An exposed phenylalanine on a β-strand lies at the centre of the binding site on the target, a GNAT family acetyltransferase from Pseudomonadota. The starting design is a helical minibinder of 91 residues. All structures and effects described here are model predictions, and none has been checked by experiment.

Target sequence: MRVADHCLAVADLWVMSDDDDHAVAFMGLTDNSIDSLFVSPAHAGKGIGRQLVEHARSLAGPLMVDVNEQNLPAVGFYGRLGFRVTGQSERDNDGRPHPLLHMAMV

Starting binder sequence: MEYYTKEEIIEIIEEYGLDDPESEKYEELLEGVNPDDPDIQEMFYKFVKLYRKVKDKLTKKQRKMIIKLFLEVLEFEMMSPEEKREYLANN

Predicted complex (target, then binder):
Amino acid sequence: MRVADHCLAVADLWVMSDDDDHAVAFMGLTDNSIDSLFVSPAHAGKGIGRQLVEHARSLAGPLMVDVNEQNLPAVGFYGRLGFRVTGQSERDNDGRPHPLLHMAMV
Amino acid sequence: MEYYTKEEIIEIIEEYGLDDPESEKYEELLEGVNPDDPDIQEMFYKFVKLYRKVKDKLTKKQRKMIIKLFLEVLEFEMMSPEEKREYLANN
Repeated sequence: MRVADHCLAVADLWVMSDDDDHAVAFMGLTDNSIDSLFVSPAHAGKGIGRQLVEHARSLAGPLMVDVNEQNLPAVGFYGRLGFRVTGQSERDNDGRPHPLLHMAMV
Repeated sequence: MEYYTKEEIIEIIEEYGLDDPESEKYEELLEGVNPDDPDIQEMFYKFVKLYRKVKDKLTKKQRKMIIKLFLEVLEFEMMSPEEKREYLANN
């Protein structure tokens, strides 16, 4: 699949599409912080999430992300990409009562 | 702050989202959502916050693209482990 054929950048949004204009992933990125990353489950195992994160790093330098501590698959994903846990909070920046792991590229 | 509700997600889908047949499918999906599931709450929060920040800068086609992908991810996350294995094996 040719993920690089269409990568939309609008404000803080990055979208990867396939040849039929179907989104296969999108990411919210503010400065060097990944706000969100959604990858099509139909494209699992194709490295699309890694490609988006590596693209973000090329643009913004070392990255950060907050992940719910219970979301073990996401923690594992970012860990394999060189993020490490740098902290934890009981609430996010909007006051939600869910514990978050703060992760950053080393 | 309060978490975004499934009614807010439904509103986004209906305003600028999918065709009517797909909307009926995803309305049924959303009715089955456990609002106290922290993984689902995290997904809703991250999507709604991003969508509201960027929607006015997106074309209608682009809005549909990201809404549809979000719903595909949600549908997958609501599958049982067995259903997920079957989904991945068939795709």

That central residue, target Phe38, forms a hydrophobic surface with target Phe26 and Leu13, which binder helices 3 and 4 cover. Polar target loops line the rim, and binder helix 5 reaches target Pro41. Each step modifies the working design, the best one found up to that point. Below, residues belong to the binder unless marked as the target's.

Step 1 combines Asp20Ser in a loop with Lys53Arg in helix 3, and the predicted effect is positive. Arg53 keeps the salt bridge to target Asp12 and trades a hydrogen bond with target Thr30 for a bridge to target Asp35. Its broad guanidinium group may suit these paired carboxylates, although Ser20, without steady target contact, could contribute indirectly. Both changes are carried forward.

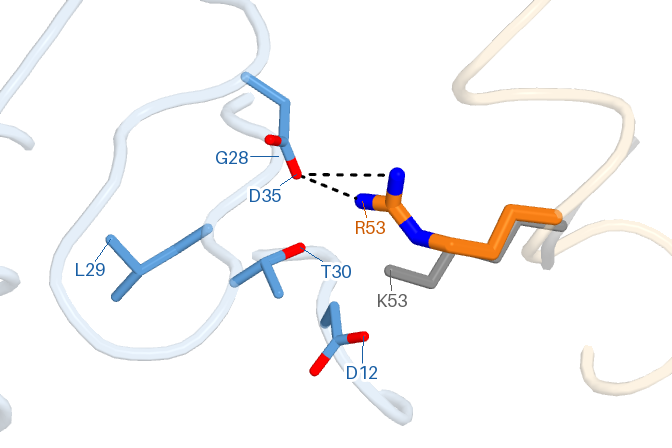
Lys53Arg beside target Asp12, Thr30 and Asp35, with the old side chain gray, the new one orange and target residues blue. In every panel, a dashed line is a polar contact in that particular model; only those that persist from model to model count as bonds in the text.

In step 2, Tyr45Phe in helix 3 and Leu88Glu in helix 5 have a neutral predicted effect and are not kept. Phe45 gives up the tyrosine's contacts with target Asn93 and Asp94, and Glu88 loses a glancing contact near target Pro41. These rim interactions appear dispensable.

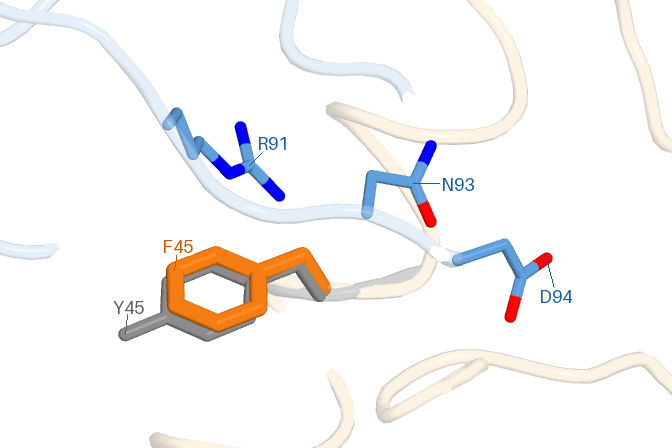
Tyr45Phe near target Arg91, Asn93 and Asp94.

Step 3 makes Met1Asn together with Ile66Tyr, Leu69Ile and Phe76Glu in helix 4. The predicted effect is strongly negative. Tyr66 and Ile69 still cover the target's strands, but Phe47 loses its hold on target Phe26 and Phe38, perhaps displaced by the bulkier tyrosine. Glu76 also sets a charge against nonpolar target Pro41.

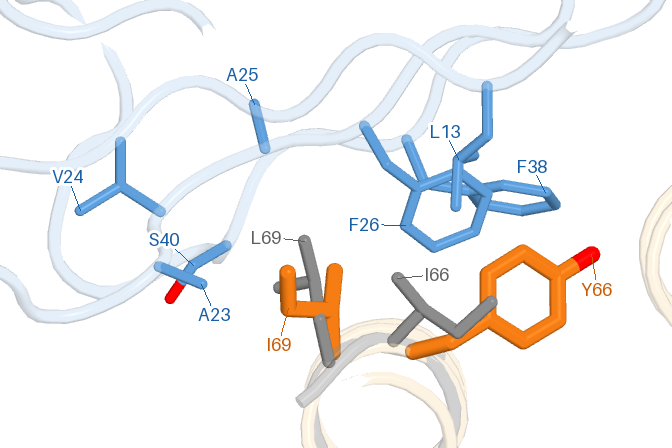
Leu69Ile and Ile66Tyr with target Leu13, Phe26 and Phe38.

Met65Tyr and Leu69Phe enlarge helix 4 side chains in step 4, with a strongly negative predicted effect. Tyr65 adds a hydrogen bond to the backbone of target Ala23, and Phe69 extends to target Phe38 and Val39. However, Pro38 parts from target His98 and Asp39 from target Gln70, suggesting that the rings fit only by shifting the binder.

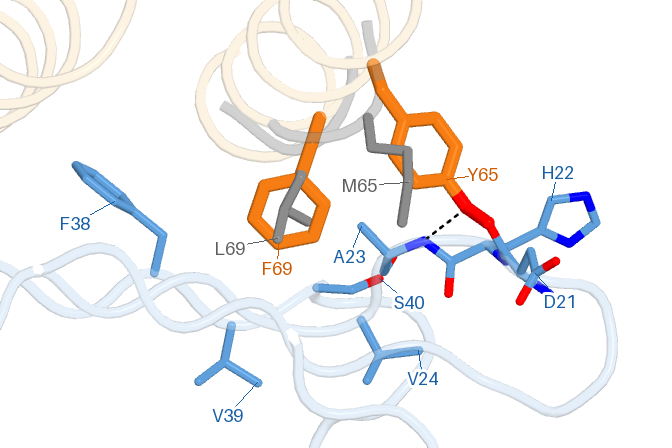
Leu69Phe and Met65Tyr with target Ala23, Phe38 and Val39.

For step 5, Met1Phe at the amino terminus and Glu72Tyr in helix 4, the predicted effect is negative. Tyr72 rests on target Pro41, which the glutamate only grazes, while position 1 leaves target Gly95 and Tyr45 leaves target Asn93. These small shifts offer no clear explanation.

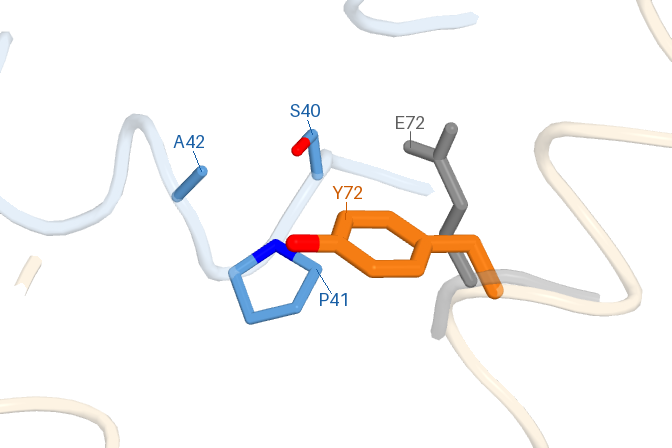
Glu72Tyr beside target Ser40, Pro41 and Ala42.

Step 6 introduces Glu42Pro and Met43Leu in helix 3 with Lys61Tyr and Val73Ala in helix 4, and its predicted effect is strongly negative. Proline removes hydrogen bonds to target Asn68 and Asn71 and may distort the helix. Tyr61 replaces the salt bridge to target Asp21 with a backbone hydrogen bond. Leu43 settles against target Phe38, but the small Ala73 hardly reaches it. Any of these losses could matter.

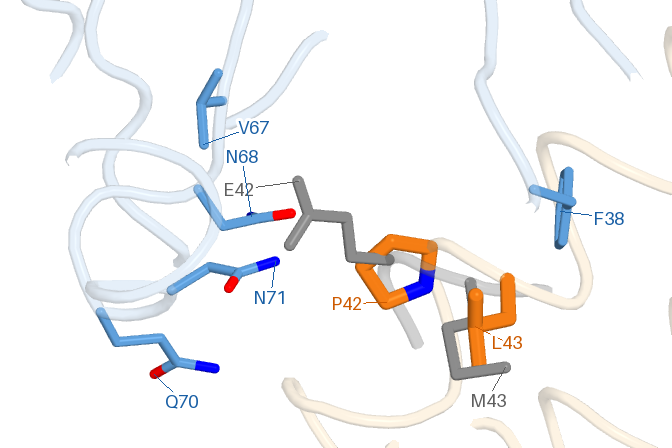
Glu42Pro and Met43Leu near target Phe38, Asn68 and Asn71.

Tyr45Glu in helix 3 and Tyr87Phe in helix 5 make up step 7, where the predicted effect is neutral. Glu45 forms a salt bridge with target Arg96 but approaches target Asp92 and Asp94, so attraction and repulsion may cancel. Phe87 stays against target Pro41 and Ala42 without the hydroxyl's hydrogen bond. The working design is unchanged.

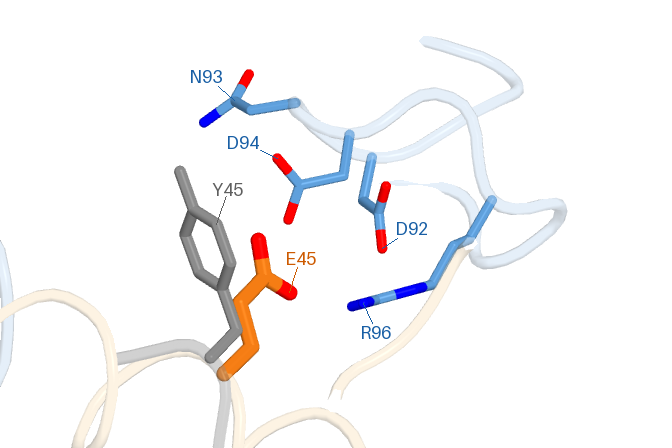
Tyr45Glu among target Asp92, Asp94 and Arg96.

Step 8 shortens side chains in helices 3 and 4 through Arg53Ser and Met65Ser. The predicted effect is again neutral, and neither is kept. Ser53 loses the arginine's salt bridges, while Ser65 exchanges packing on target Ala23 for a hydrogen bond to its backbone. Either that bond compensates or the bridges are worth less than step 1 suggests.

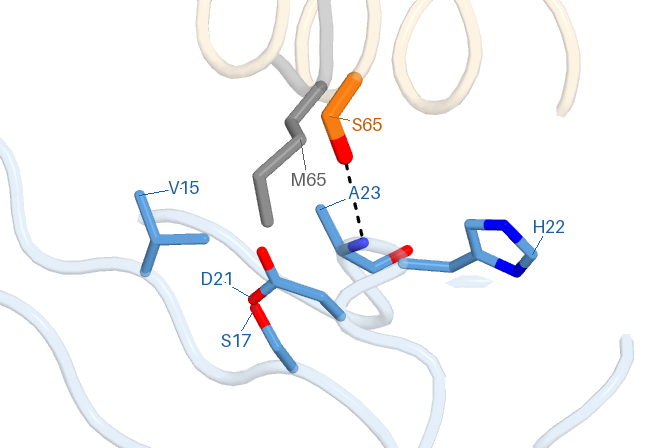
Met65Ser near target Asp21, His22 and Ala23.

In step 9, Glu2Asp, Asp39Leu, Leu50Phe and Lys61Glu together have a negative predicted effect. In helix 3, Phe50 reaches target Leu13 as Val54 loses it, and Leu39 swaps a hydrogen bond to target Gln70 for contact with target Asn71. Asp2 makes no lasting contact. Glu61 cannot pair with the likewise acidic target Asp21, a plausible part of the cost.

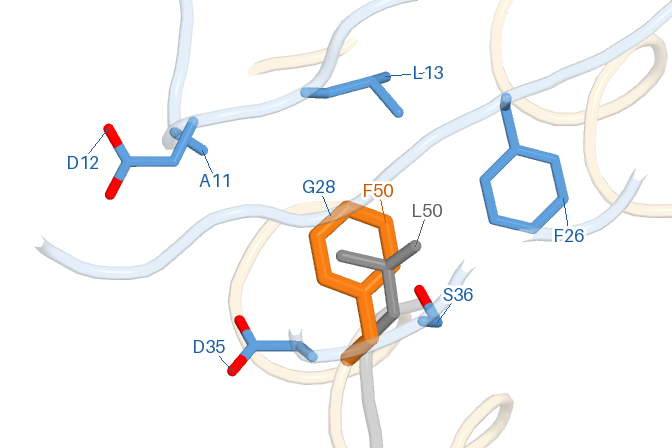
Leu50Phe with target Leu13, Phe26 and Gly28.

Step 10 places Pro38Phe and Gln41Ala early in helix 3; the predicted effect is neutral and the working design stands. Phe38 of the binder lies against target Asn68 and His98, Ala41 lets go of target Arg96, and Glu42 loses its hydrogen bonds. New aromatic packing may offset the polar losses.

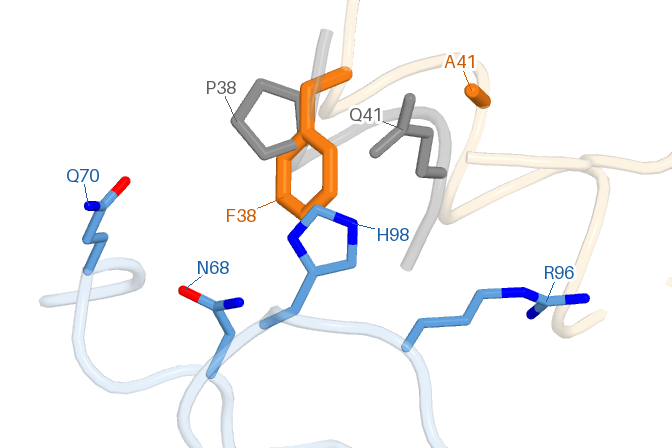
Pro38Phe and Gln41Ala near target Asn68, Arg96 and His98.

With Pro38Asp in helix 3 and Val73Leu in helix 4, step 11 has a negative predicted effect. Leu73 spreads from target Phe38 to target Val39 and Pro41, but Asp38 only brushes target His98, and Asp39 and Glu42 lose their hydrogen bonds. Either removing the proline or enlarging position 73 could unseat the start of helix 3.

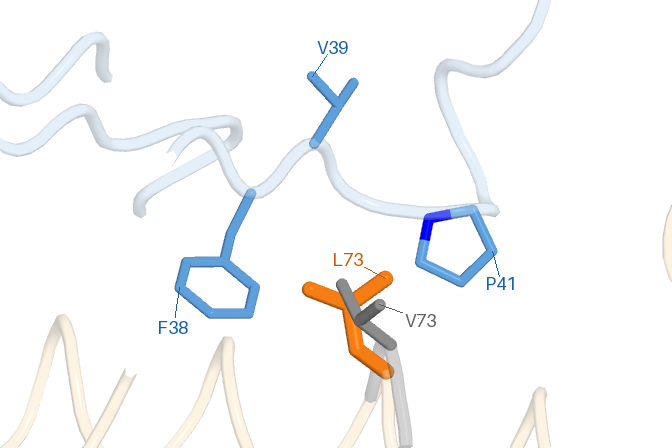
Val73Leu with target Phe38, Val39 and Pro41.

Step 12 applies Gln41Tyr and Lys46Gly to helix 3, and the predicted effect is negative. Tyr41 gains a hydrogen bond to target Asp94. Glycine, however, gives up the lysine's packing across target Ser36 and Phe38 and its bond to the backbone of target Asp66, and Glu42 also detaches. The gap and glycine's poor helix propensity are both possible causes.

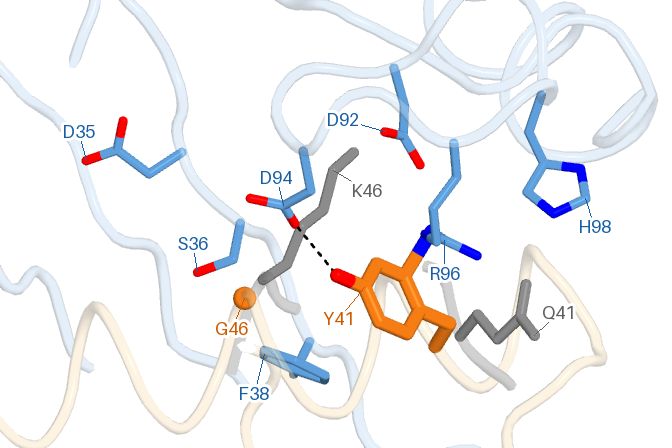
Gln41Tyr and Lys46Gly near target Ser36, Phe38, Asp94 and Arg96.

Lys61Ile, Met65Leu, Ile66Val and Phe76Leu, all in helix 4, give step 13 a strongly negative predicted effect. The salt bridge to target Asp21 disappears, Leu65 scarcely meets target Ala23, and Val66 no longer reaches target Leu13, although Leu76 stays on target Pro41. Hydrophobic character alone seems insufficient when side chains fall short of the surface.

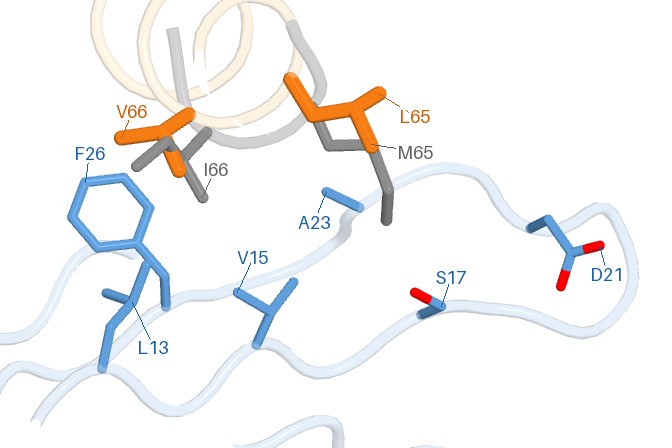
Ile66Val and Met65Leu with target Leu13, Ala23 and Phe26.

Step 14 combines Glu42Asp and Met43Thr in helix 3 with Ile66Ser and Glu72Lys in helix 4. Its predicted effect is strongly negative. The binder cannot be placed reliably on the target, so the new contacts are unknown. A small polar serine is probably a poor substitute for isoleucine over target Leu13 and Phe26, but its share is not isolated.

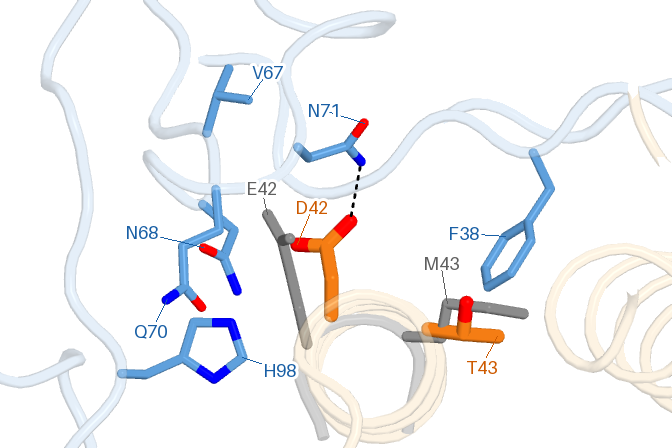
Glu42Asp and Met43Thr with target Phe38, Asn68 and Asn71.

Step 15 combines Asp39Ile in helix 3 with Met65Gln, Ile66Leu and Leu69Val in helix 4, for a positive predicted effect. Ile39 leans on target Asn71 in place of a hydrogen bond to target Gln70. Gln65 retains contact with target Ala23 while its amide bonds to the backbone of target Asp21. Leu66 still spans target Leu13 and Phe26, and Val69 leaves target Ala25 and Ser40 for target Phe38. The compact valine may let the helix sit more snugly, though the gain belongs to the whole set. All four changes enter the working design.

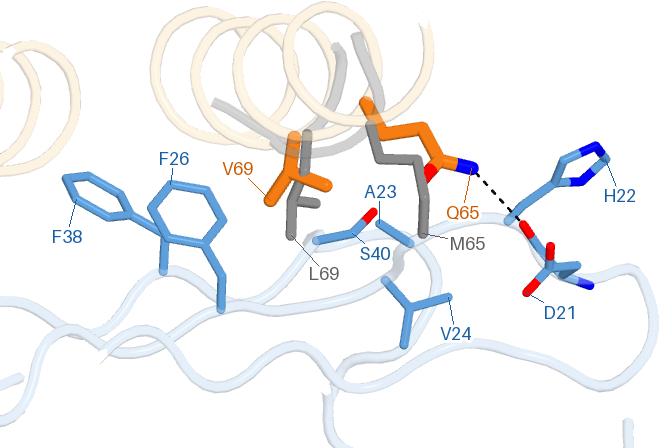
Leu69Val and Met65Gln with target Asp21, Ala23, Phe26 and Phe38.

In step 16, Met43Asp in helix 3 and Tyr87Phe in helix 5 are neutral in predicted effect and are not adopted. Asp43 still touches target Phe38, and Phe87 loses only its hydrogen bond. Tolerance of a charge suggests that position 43 is partly exposed, although a new salt bridge from Lys49 to target Asp94 may compensate.

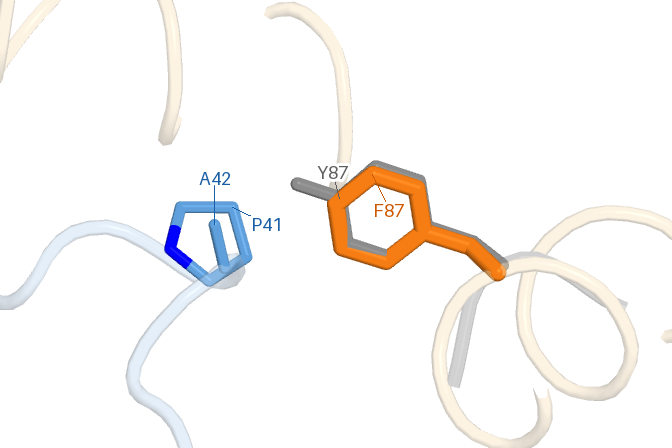
Tyr87Phe beside target Pro41 and Ala42.

Glu27Leu in helix 2 and Leu71Met in helix 4 follow in step 17, and the predicted effect is positive. Neither position has a persistent target contact before or after, so the interface does not explain the result. Better packing within the binder is one possibility. Both changes are kept.

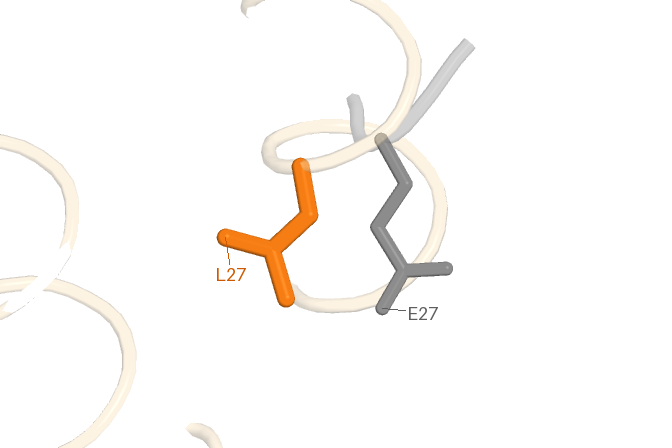
Glu27Leu, with no target residue close enough to be drawn.

Step 18 pairs Tyr3Asn in helix 1 with Tyr87Phe in helix 5. The predicted effect is neutral, leaving the working design as it is. Position 3 has no stable target contact in either form, and Phe87 keeps target Pro41 while adding target Ala42. As in steps 7 and 16, the hydroxyl seems unnecessary.

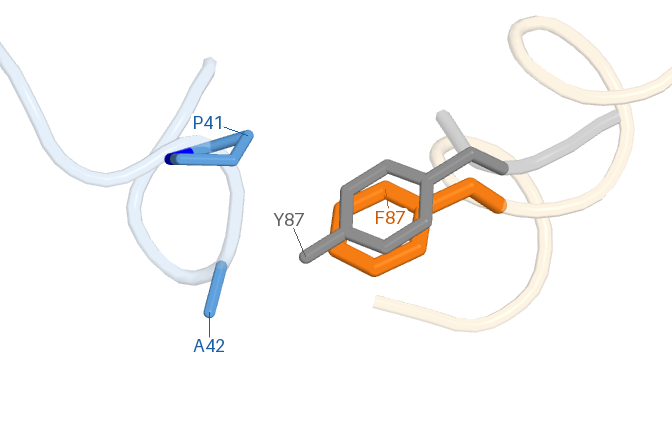
Tyr87Phe with target Pro41 and Ala42.

For step 19, Phe47Tyr, Leu58Met, Val69Lys and Leu88Pro, the predicted effect is strongly negative. Tyr47 keeps the aromatic contacts, and Met58, in a loop, adds target Val10. Lys69 bonds to the backbone of target Ala23 but loses target Val24 and Phe38, bringing a charge onto the hydrophobic surface. That is a likely cost, though Pro88 could also disturb helix 5.

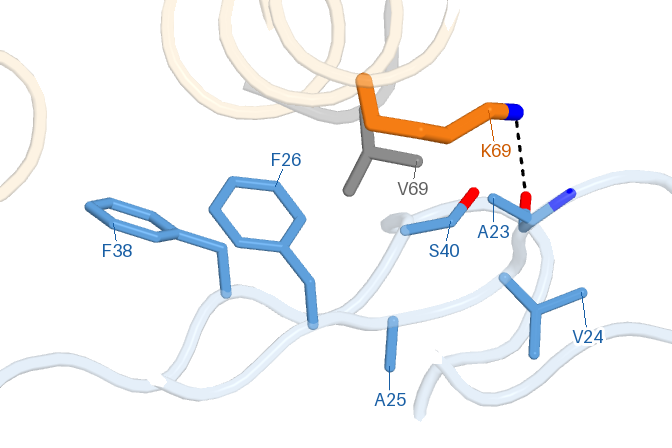
Val69Lys with target Ala23, Val24, Phe26 and Phe38.

The best design overall comes from step 17 and carries Asp20Ser, Glu27Leu, Asp39Ile, Lys53Arg, Met65Gln, Ile66Leu, Leu69Val and Leu71Met. Relative to the start, their combined predicted effect is strongly positive, and the interface is modelled with confidence.

Final binder sequence: MEYYTKEEIIEIIEEYGLDSPESEKYLELLEGVNPDDPIIQEMFYKFVKLYRRVKDKLTKKQRKQLIKVFMEVLEFEMMSPEEKREYLANN

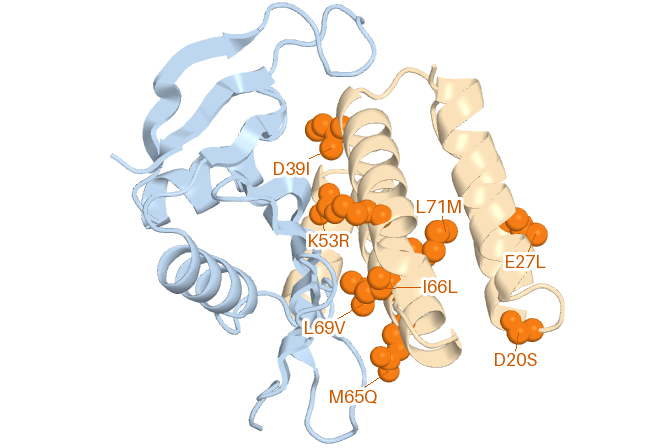
The whole final complex, with the target pale blue, the binder pale orange and side chains that differ from the start as orange spheres.

The predictions favor a closely fitted nonpolar face over target Leu13, Phe26 and Phe38, built from Phe47, Leu50, Val54, Leu58, Leu66, Val69, Phe70 and Val73, with Phe76 and an aromatic residue at position 87 on target Pro41. Size and shape appear to matter: leucine or isoleucine suits position 66, valine or leucine position 69, and valine position 73. Around this core, the favored design has Lys61 paired with target Asp21, Arg53 paired with target Asp35, Ile39 against target Gln70 and Asn71, and Glu42, Lys46 and Gln65 reaching the target backbone. Positions 43, 45, 53 and 65 tolerate some variation, and changes outside the interface can help.

Because every step bundles changes, these individual preferences remain inferences. With that limit, the predictions argue against aromatic rings at positions 66 and 69, a shortened side chain at 66, a charge at 69, proline or glycine within helix 3 at positions 42 and 46, and the loss of Lys61.